Researcher: The target is a GrpB family protein, with this sequence: MPESTVEIVDYDPAWPTLFEREAERMRAVVDDHVVSIEHVGSTAVPGLAAKPIVDVCPVIEDADGVRTVSDLLDDAGWPRARERGDAWVEHQRVADSGQEYNVRVRPREVAIERYLLVREYLRAHPDARDEYARIKRGAAETYPDDVERYTLAKSGTVERIRERAREAGYADRIDL

The starting minibinder is: DFDEILDEIQDFVNNDMDFDDKREVLQFLLDLKDKGDGSGEESEEIQEFIQEVIDILLEFNISF

Modeller: All structures and effects here are computed predictions, untested by experiment.

Researcher: What do the binder edits Q10Y, N14E and R23Q do?

Modeller: Predicted affinity increases. Y10 keeps glutamine's contact with target R84 and adds W88, while E14 loses a hydrogen bond to target R114. Q23 meets target L152 and S155 as arginine did. The added aromatic packing may help, but no edit is isolated. This variant becomes the parent sequence.

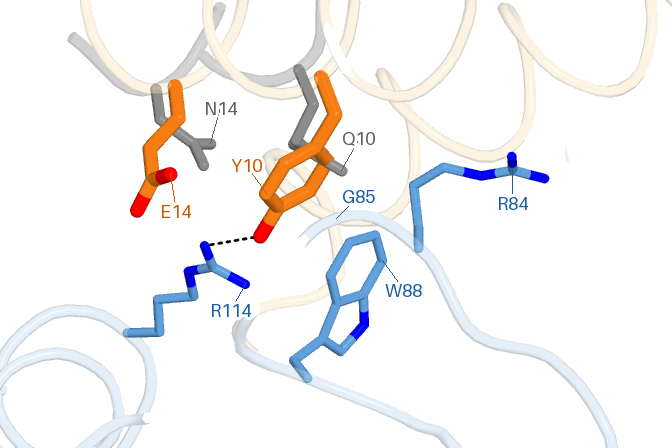
Q10Y and N14E near target R84, W88 and R114, with old side chains gray, new ones orange and target residues blue. Each close-up shows one of several predicted models, with close polar atoms joined by dashes; the description keeps to bonds found in a majority of the models.

Researcher: What about E14F, L30K and L58F?

Modeller: The modelled interaction gets much weaker. F14 reaches target W88, K30 forms salt bridges with D146 and E148, and F58 adds L152. However, binder K33 loses its bridge to target E148, and position 30 its backbone hydrogen bond to R149. The new lysine may simply compete with an existing one.

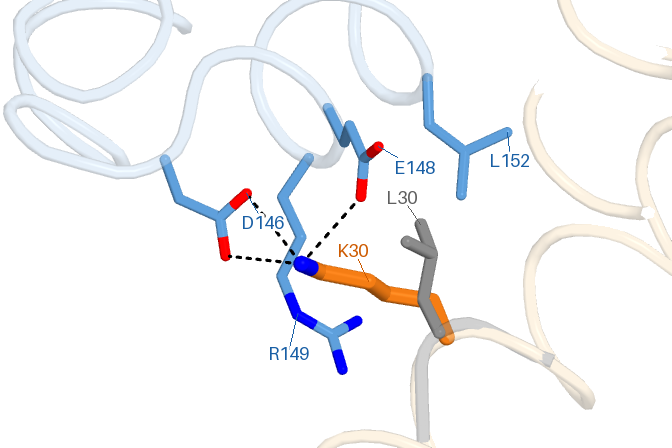
L30K beside target D146, E148 and R149.

Researcher: And L6Y, L58Y and F64Y?

Modeller: This is expected to be a much weaker binder than the parent sequence. Each tyrosine adds hydrogen bonding to the target, but Y64 loses phenylalanine's contacts with target V45 and L122. Burying hydroxyls may cost more than those bonds repay.

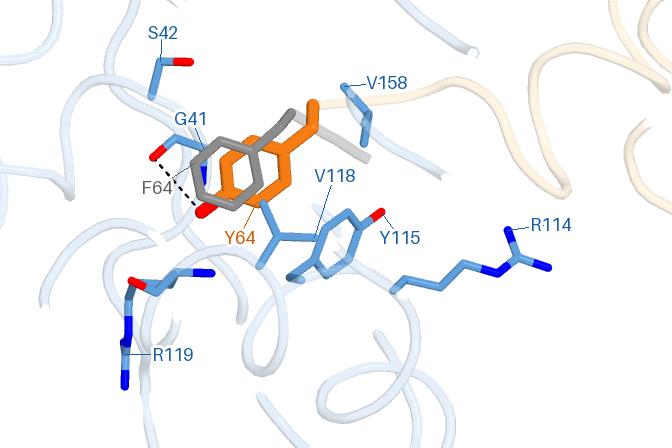
F64Y among target G41, S42, V118 and R119.

Researcher: How do D7L and I54E fare?

Modeller: Predicted affinity decreases sharply, and the binder cannot be placed reliably. Binder D7 only grazed target R84 and G85, and I54 grazed E148. Glutamate at 54 might repel E148 or disturb the binder's core, but the contacts cannot settle that.

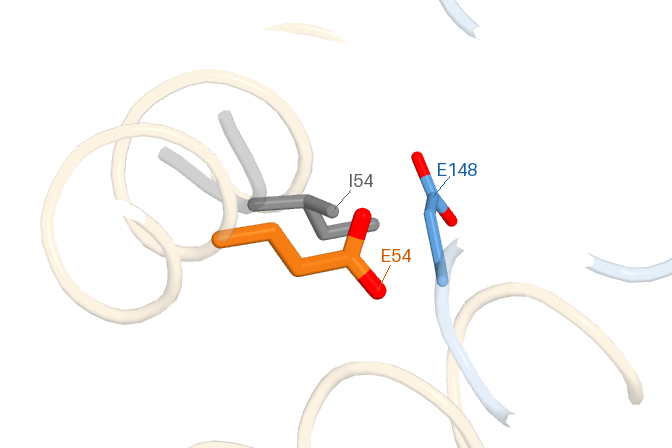
I54E near target E148.

Researcher: What happens with D31H, I56D and L58F?

Modeller: They are predicted to weaken binding greatly, leaving no trustworthy bound arrangement. In the parent sequence, D31 pairs with target R149, I56 rests against R84, and L58 against E148 and T151. Aspartate is a poor helix former and may be disruptive at a hydrophobic position, though any of these edits could contribute.

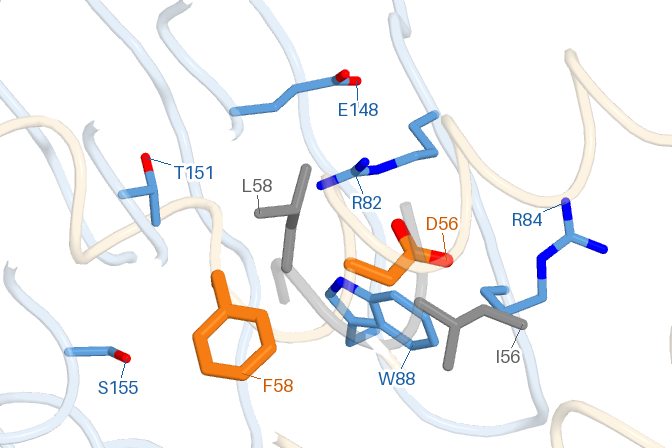
L58F and I56D laid onto the parent sequence's pose, near target R84, W88, E148 and T151.

Researcher: And L30Y, F60E and I62Q?

Modeller: A much weaker binder is expected. Y30 hydrogen-bonds to target E148 but gives up leucine's contact with R149, which also loses its salt bridge to binder D31. E60 brings a like charge near target E159, and position 62 still makes only light contact. Both the R149 losses and repulsion are plausible causes.

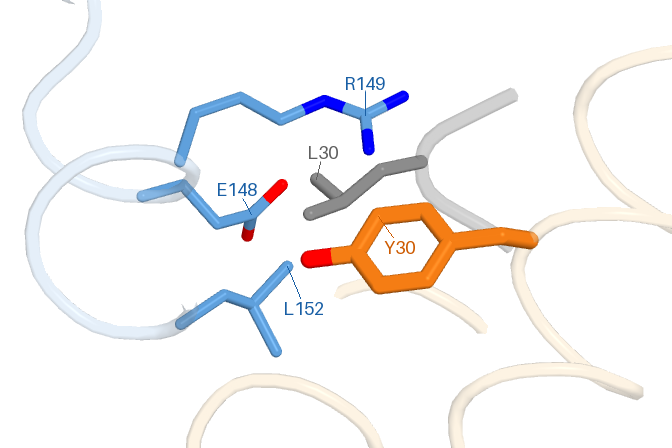
L30Y beside target E148, R149 and L152.

Researcher: What do L6A and F64D do?

Modeller: Predicted affinity decreases. A6 no longer reaches target R84. Binder F64 filled a pocket lined by target G41, S42, V45, V118, R119, L122 and V158, whereas D64 makes just a salt bridge with K154. A charge pair probably cannot replace that largely nonpolar packing.

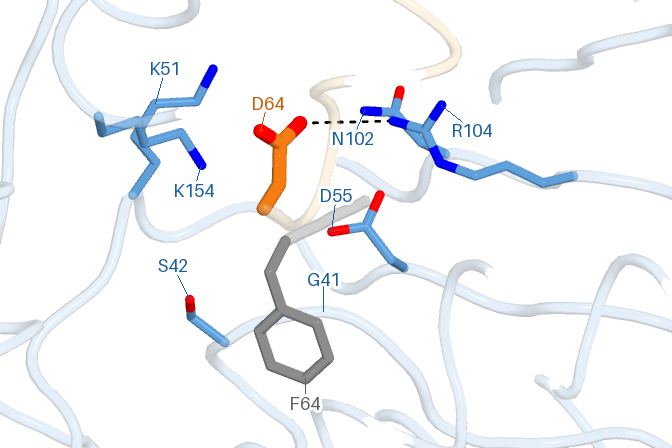
F64D near target G41, S42 and K154.

Researcher: How about D3Q, E59I and F64H?

Modeller: The modelled interaction gets weaker. I59 still touches target W88 but forfeits glutamate's salt bridges to R82, R106 and R114. H64 retains only part of the pocket, and Q3 loses a faint contact with target R84. Lost charge pairing and lost packing may both matter.

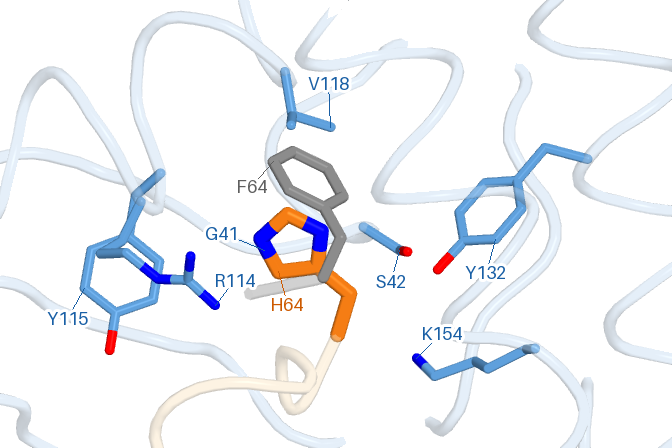
F64H near target G41, V118 and K154.

Researcher: And F64H with Y10S and S63E?

Modeller: That combination is predicted to weaken binding. S10 loses target W88, and H64 trades pocket packing for backbone hydrogen bonds with target S42. E63 gains bonds to target S42, Y132 and K154 that serine lacked, apparently without making up the difference.

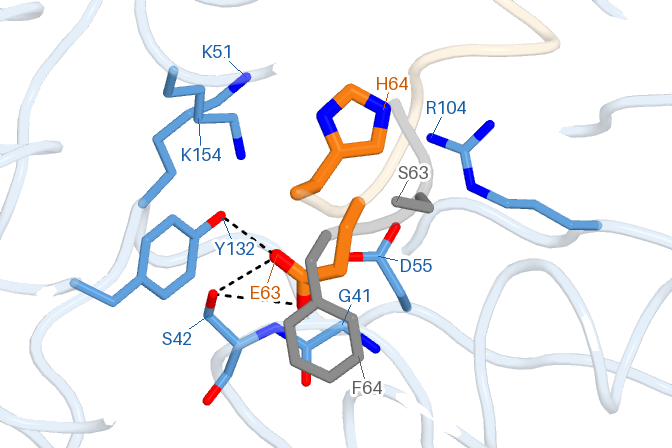
F64H and S63E near target S42, Y132 and K154.

Researcher: What follows from E52L, L58H and I62V?

Modeller: Predicted affinity decreases steeply. L52 drops the salt bridge to target R84, H58 keeps leucine's neighbours, and V62 settles against target Y115. The lost bridge and a more polar residue at 58 may contribute, but the contacts hardly explain so large a fall.

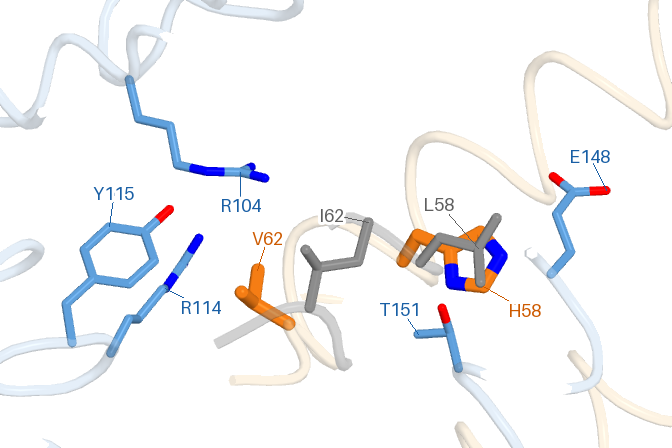
I62V and L58H near target Y115, E148 and T151.

Researcher: What about Y10F, E52Y and F64M?

Modeller: This variant is expected to be a weaker binder. F10 preserves the contacts with target R84 and W88, while Y52 touches R84 without the former salt bridge. M64 stays in the target pocket but misses V45, R119, L122 and V158, suggesting that a flexible chain fills it less well than a ring.

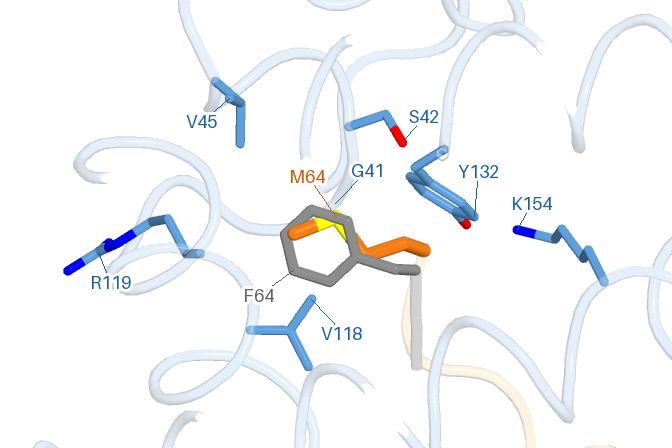
F64M among target G41, S42, V118 and Y132.

Researcher: And L6S, Y10M and F64V?

Modeller: Binding is predicted to weaken. M10 maintains contact with target R84 and W88, but S6 lets go of R84. Of the target pocket, V64 touches only G41, so valine seems too short despite being hydrophobic.

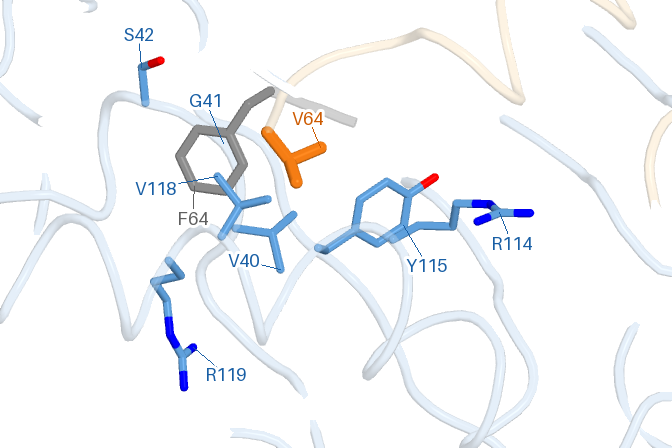
F64V near target G41, S42 and V118.

Researcher: What do Q51K, N61H and S63K do?

Modeller: Predicted affinity stays about the same. K51 loses a hydrogen bond to target E148, and H61 touches S155 without asparagine's hydrogen bond. K63 lies along target R104, amid like charges. Those hydrogen bonds appear dispensable in this combination, and the parent sequence stands.

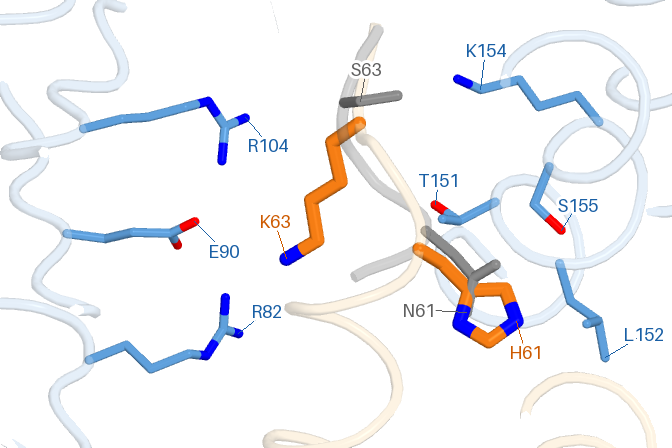
S63K and N61H near target R82, R104 and S155.

Researcher: How do F60A, I62G and S63R fare?

Modeller: The modelled interaction gets stronger. Where serine only brushed target Y115, R63 forms a salt bridge with E90 and lies against R104 despite their shared charge. A60 largely withdraws from target R114, G62 makes only light contacts, and binder E59 gains bonds to target R104 and Y115. The smaller residues may let the tail settle differently, though credit belongs to the set. All three edits enter the parent sequence.

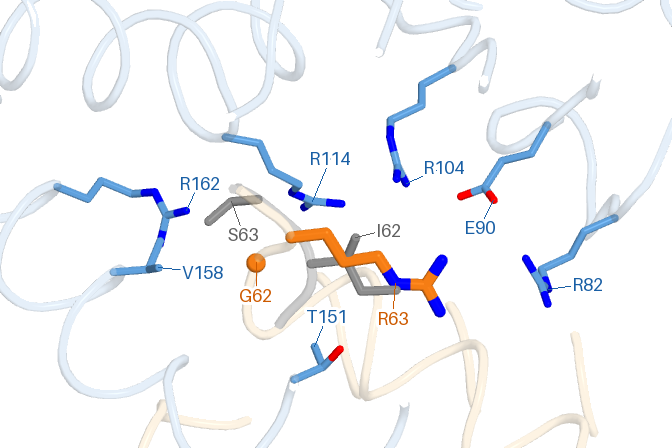
S63R and I62G near target E90, R104, T151 and R162.

Researcher: What happens with D31N and E52Q?

Modeller: The modelled interaction is essentially unchanged. Salt bridges to target R149 and R84, respectively, become hydrogen bonds, so neutral polar partners seem sufficient there. The variant is not carried forward.

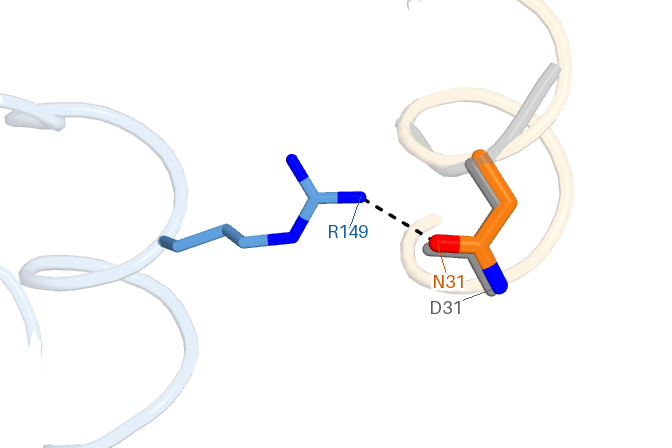
D31N beside target R149.

Researcher: And D31N with N61I?

Modeller: This pair is predicted to strengthen binding. N31 again swaps its salt bridge with target R149 for a hydrogen bond. Binder N61 only skimmed the target, whereas I61 nestles against its T151, L152 and S155. Since the previous D31N variant was neutral, this added packing is the likelier cause, although N61I never appears alone. Both edits join the parent sequence.

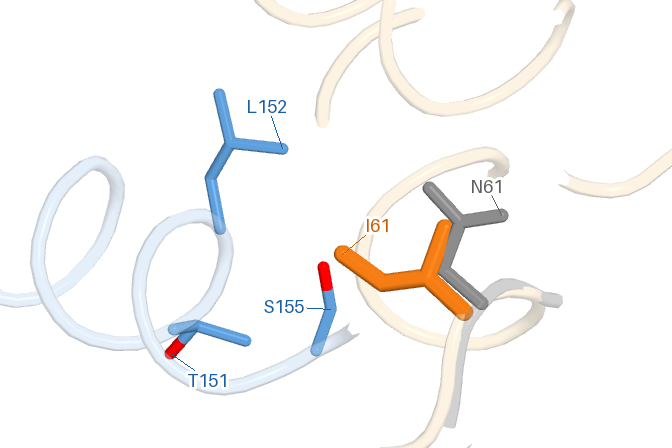
N61I beside target T151, L152 and S155.

Researcher: What about I46L, E52Q and V53A?

Modeller: Predicted affinity holds roughly steady, so the parent sequence is kept. Binder positions 46 and 53 have no lasting target contact before or after. Q52 replaces the salt bridge to target R84 with a hydrogen bond, and binder L30 loses its backbone bond to R149, at no evident cost.

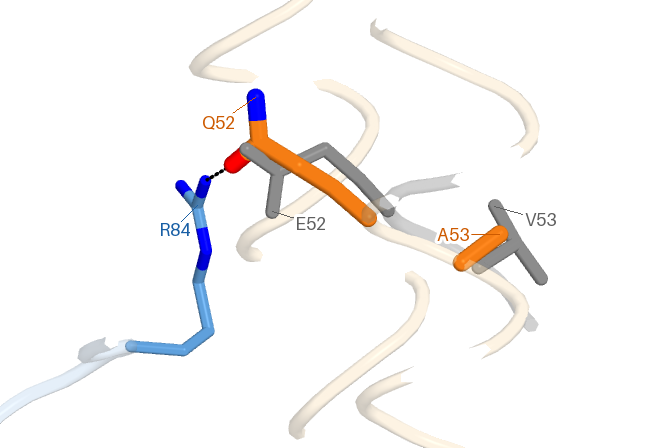
E52Q and V53A with target R84.

Researcher: Which design is best overall?

Modeller: It carries Q10Y, N14E, R23Q, D31N, F60A, N61I, I62G and S63R, and is expected to be a far stronger binder than the starting design, with a confidently modelled interface. Its sequence is: DFDEILDEIYDFVENDMDFDDKQEVLQFLLNLKDKGDGSGEESEEIQEFIQEVIDILLEAIGRF

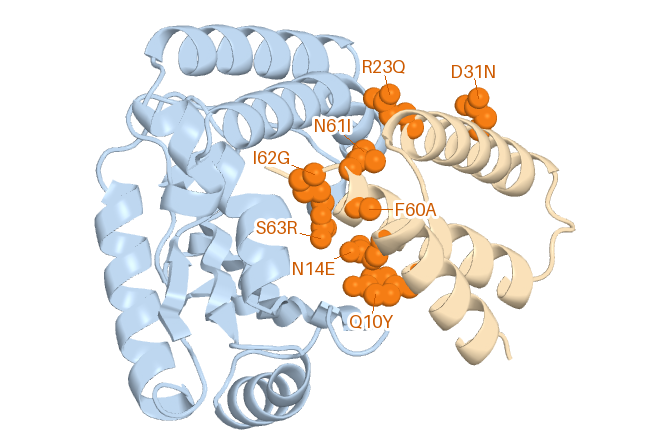
The final complex, with the target pale blue, the binder pale orange and side chains that differ from the start as orange spheres.

Researcher: What does this target want from a binder?

Modeller: The predictions favor phenylalanine at binder position 64, filling the target pocket around V45, V118, L122 and V158. They also favor an acid at 59 facing target R104, R106 and R114, and arginine at 63 reaching target E90, alongside small residues at 60 and 62. Aliphatic side chains at binder 30, 58 and 61 suit the target helix from E148 to S155. Binder L6 and I56 rest on target R84, and a large residue such as tyrosine at 10 spans R84 and W88. At binder 31 and 52, either an acid or an amide appears adequate.

The predictions disfavor replacing F64, putting rings at binder 58, lysine or tyrosine at 30, or acids at 54 and 56, though each of those changes comes with other edits. Extra hydrogen bonds and salt bridges generally do not raise predicted affinity here when they displace established packing or charge pairs.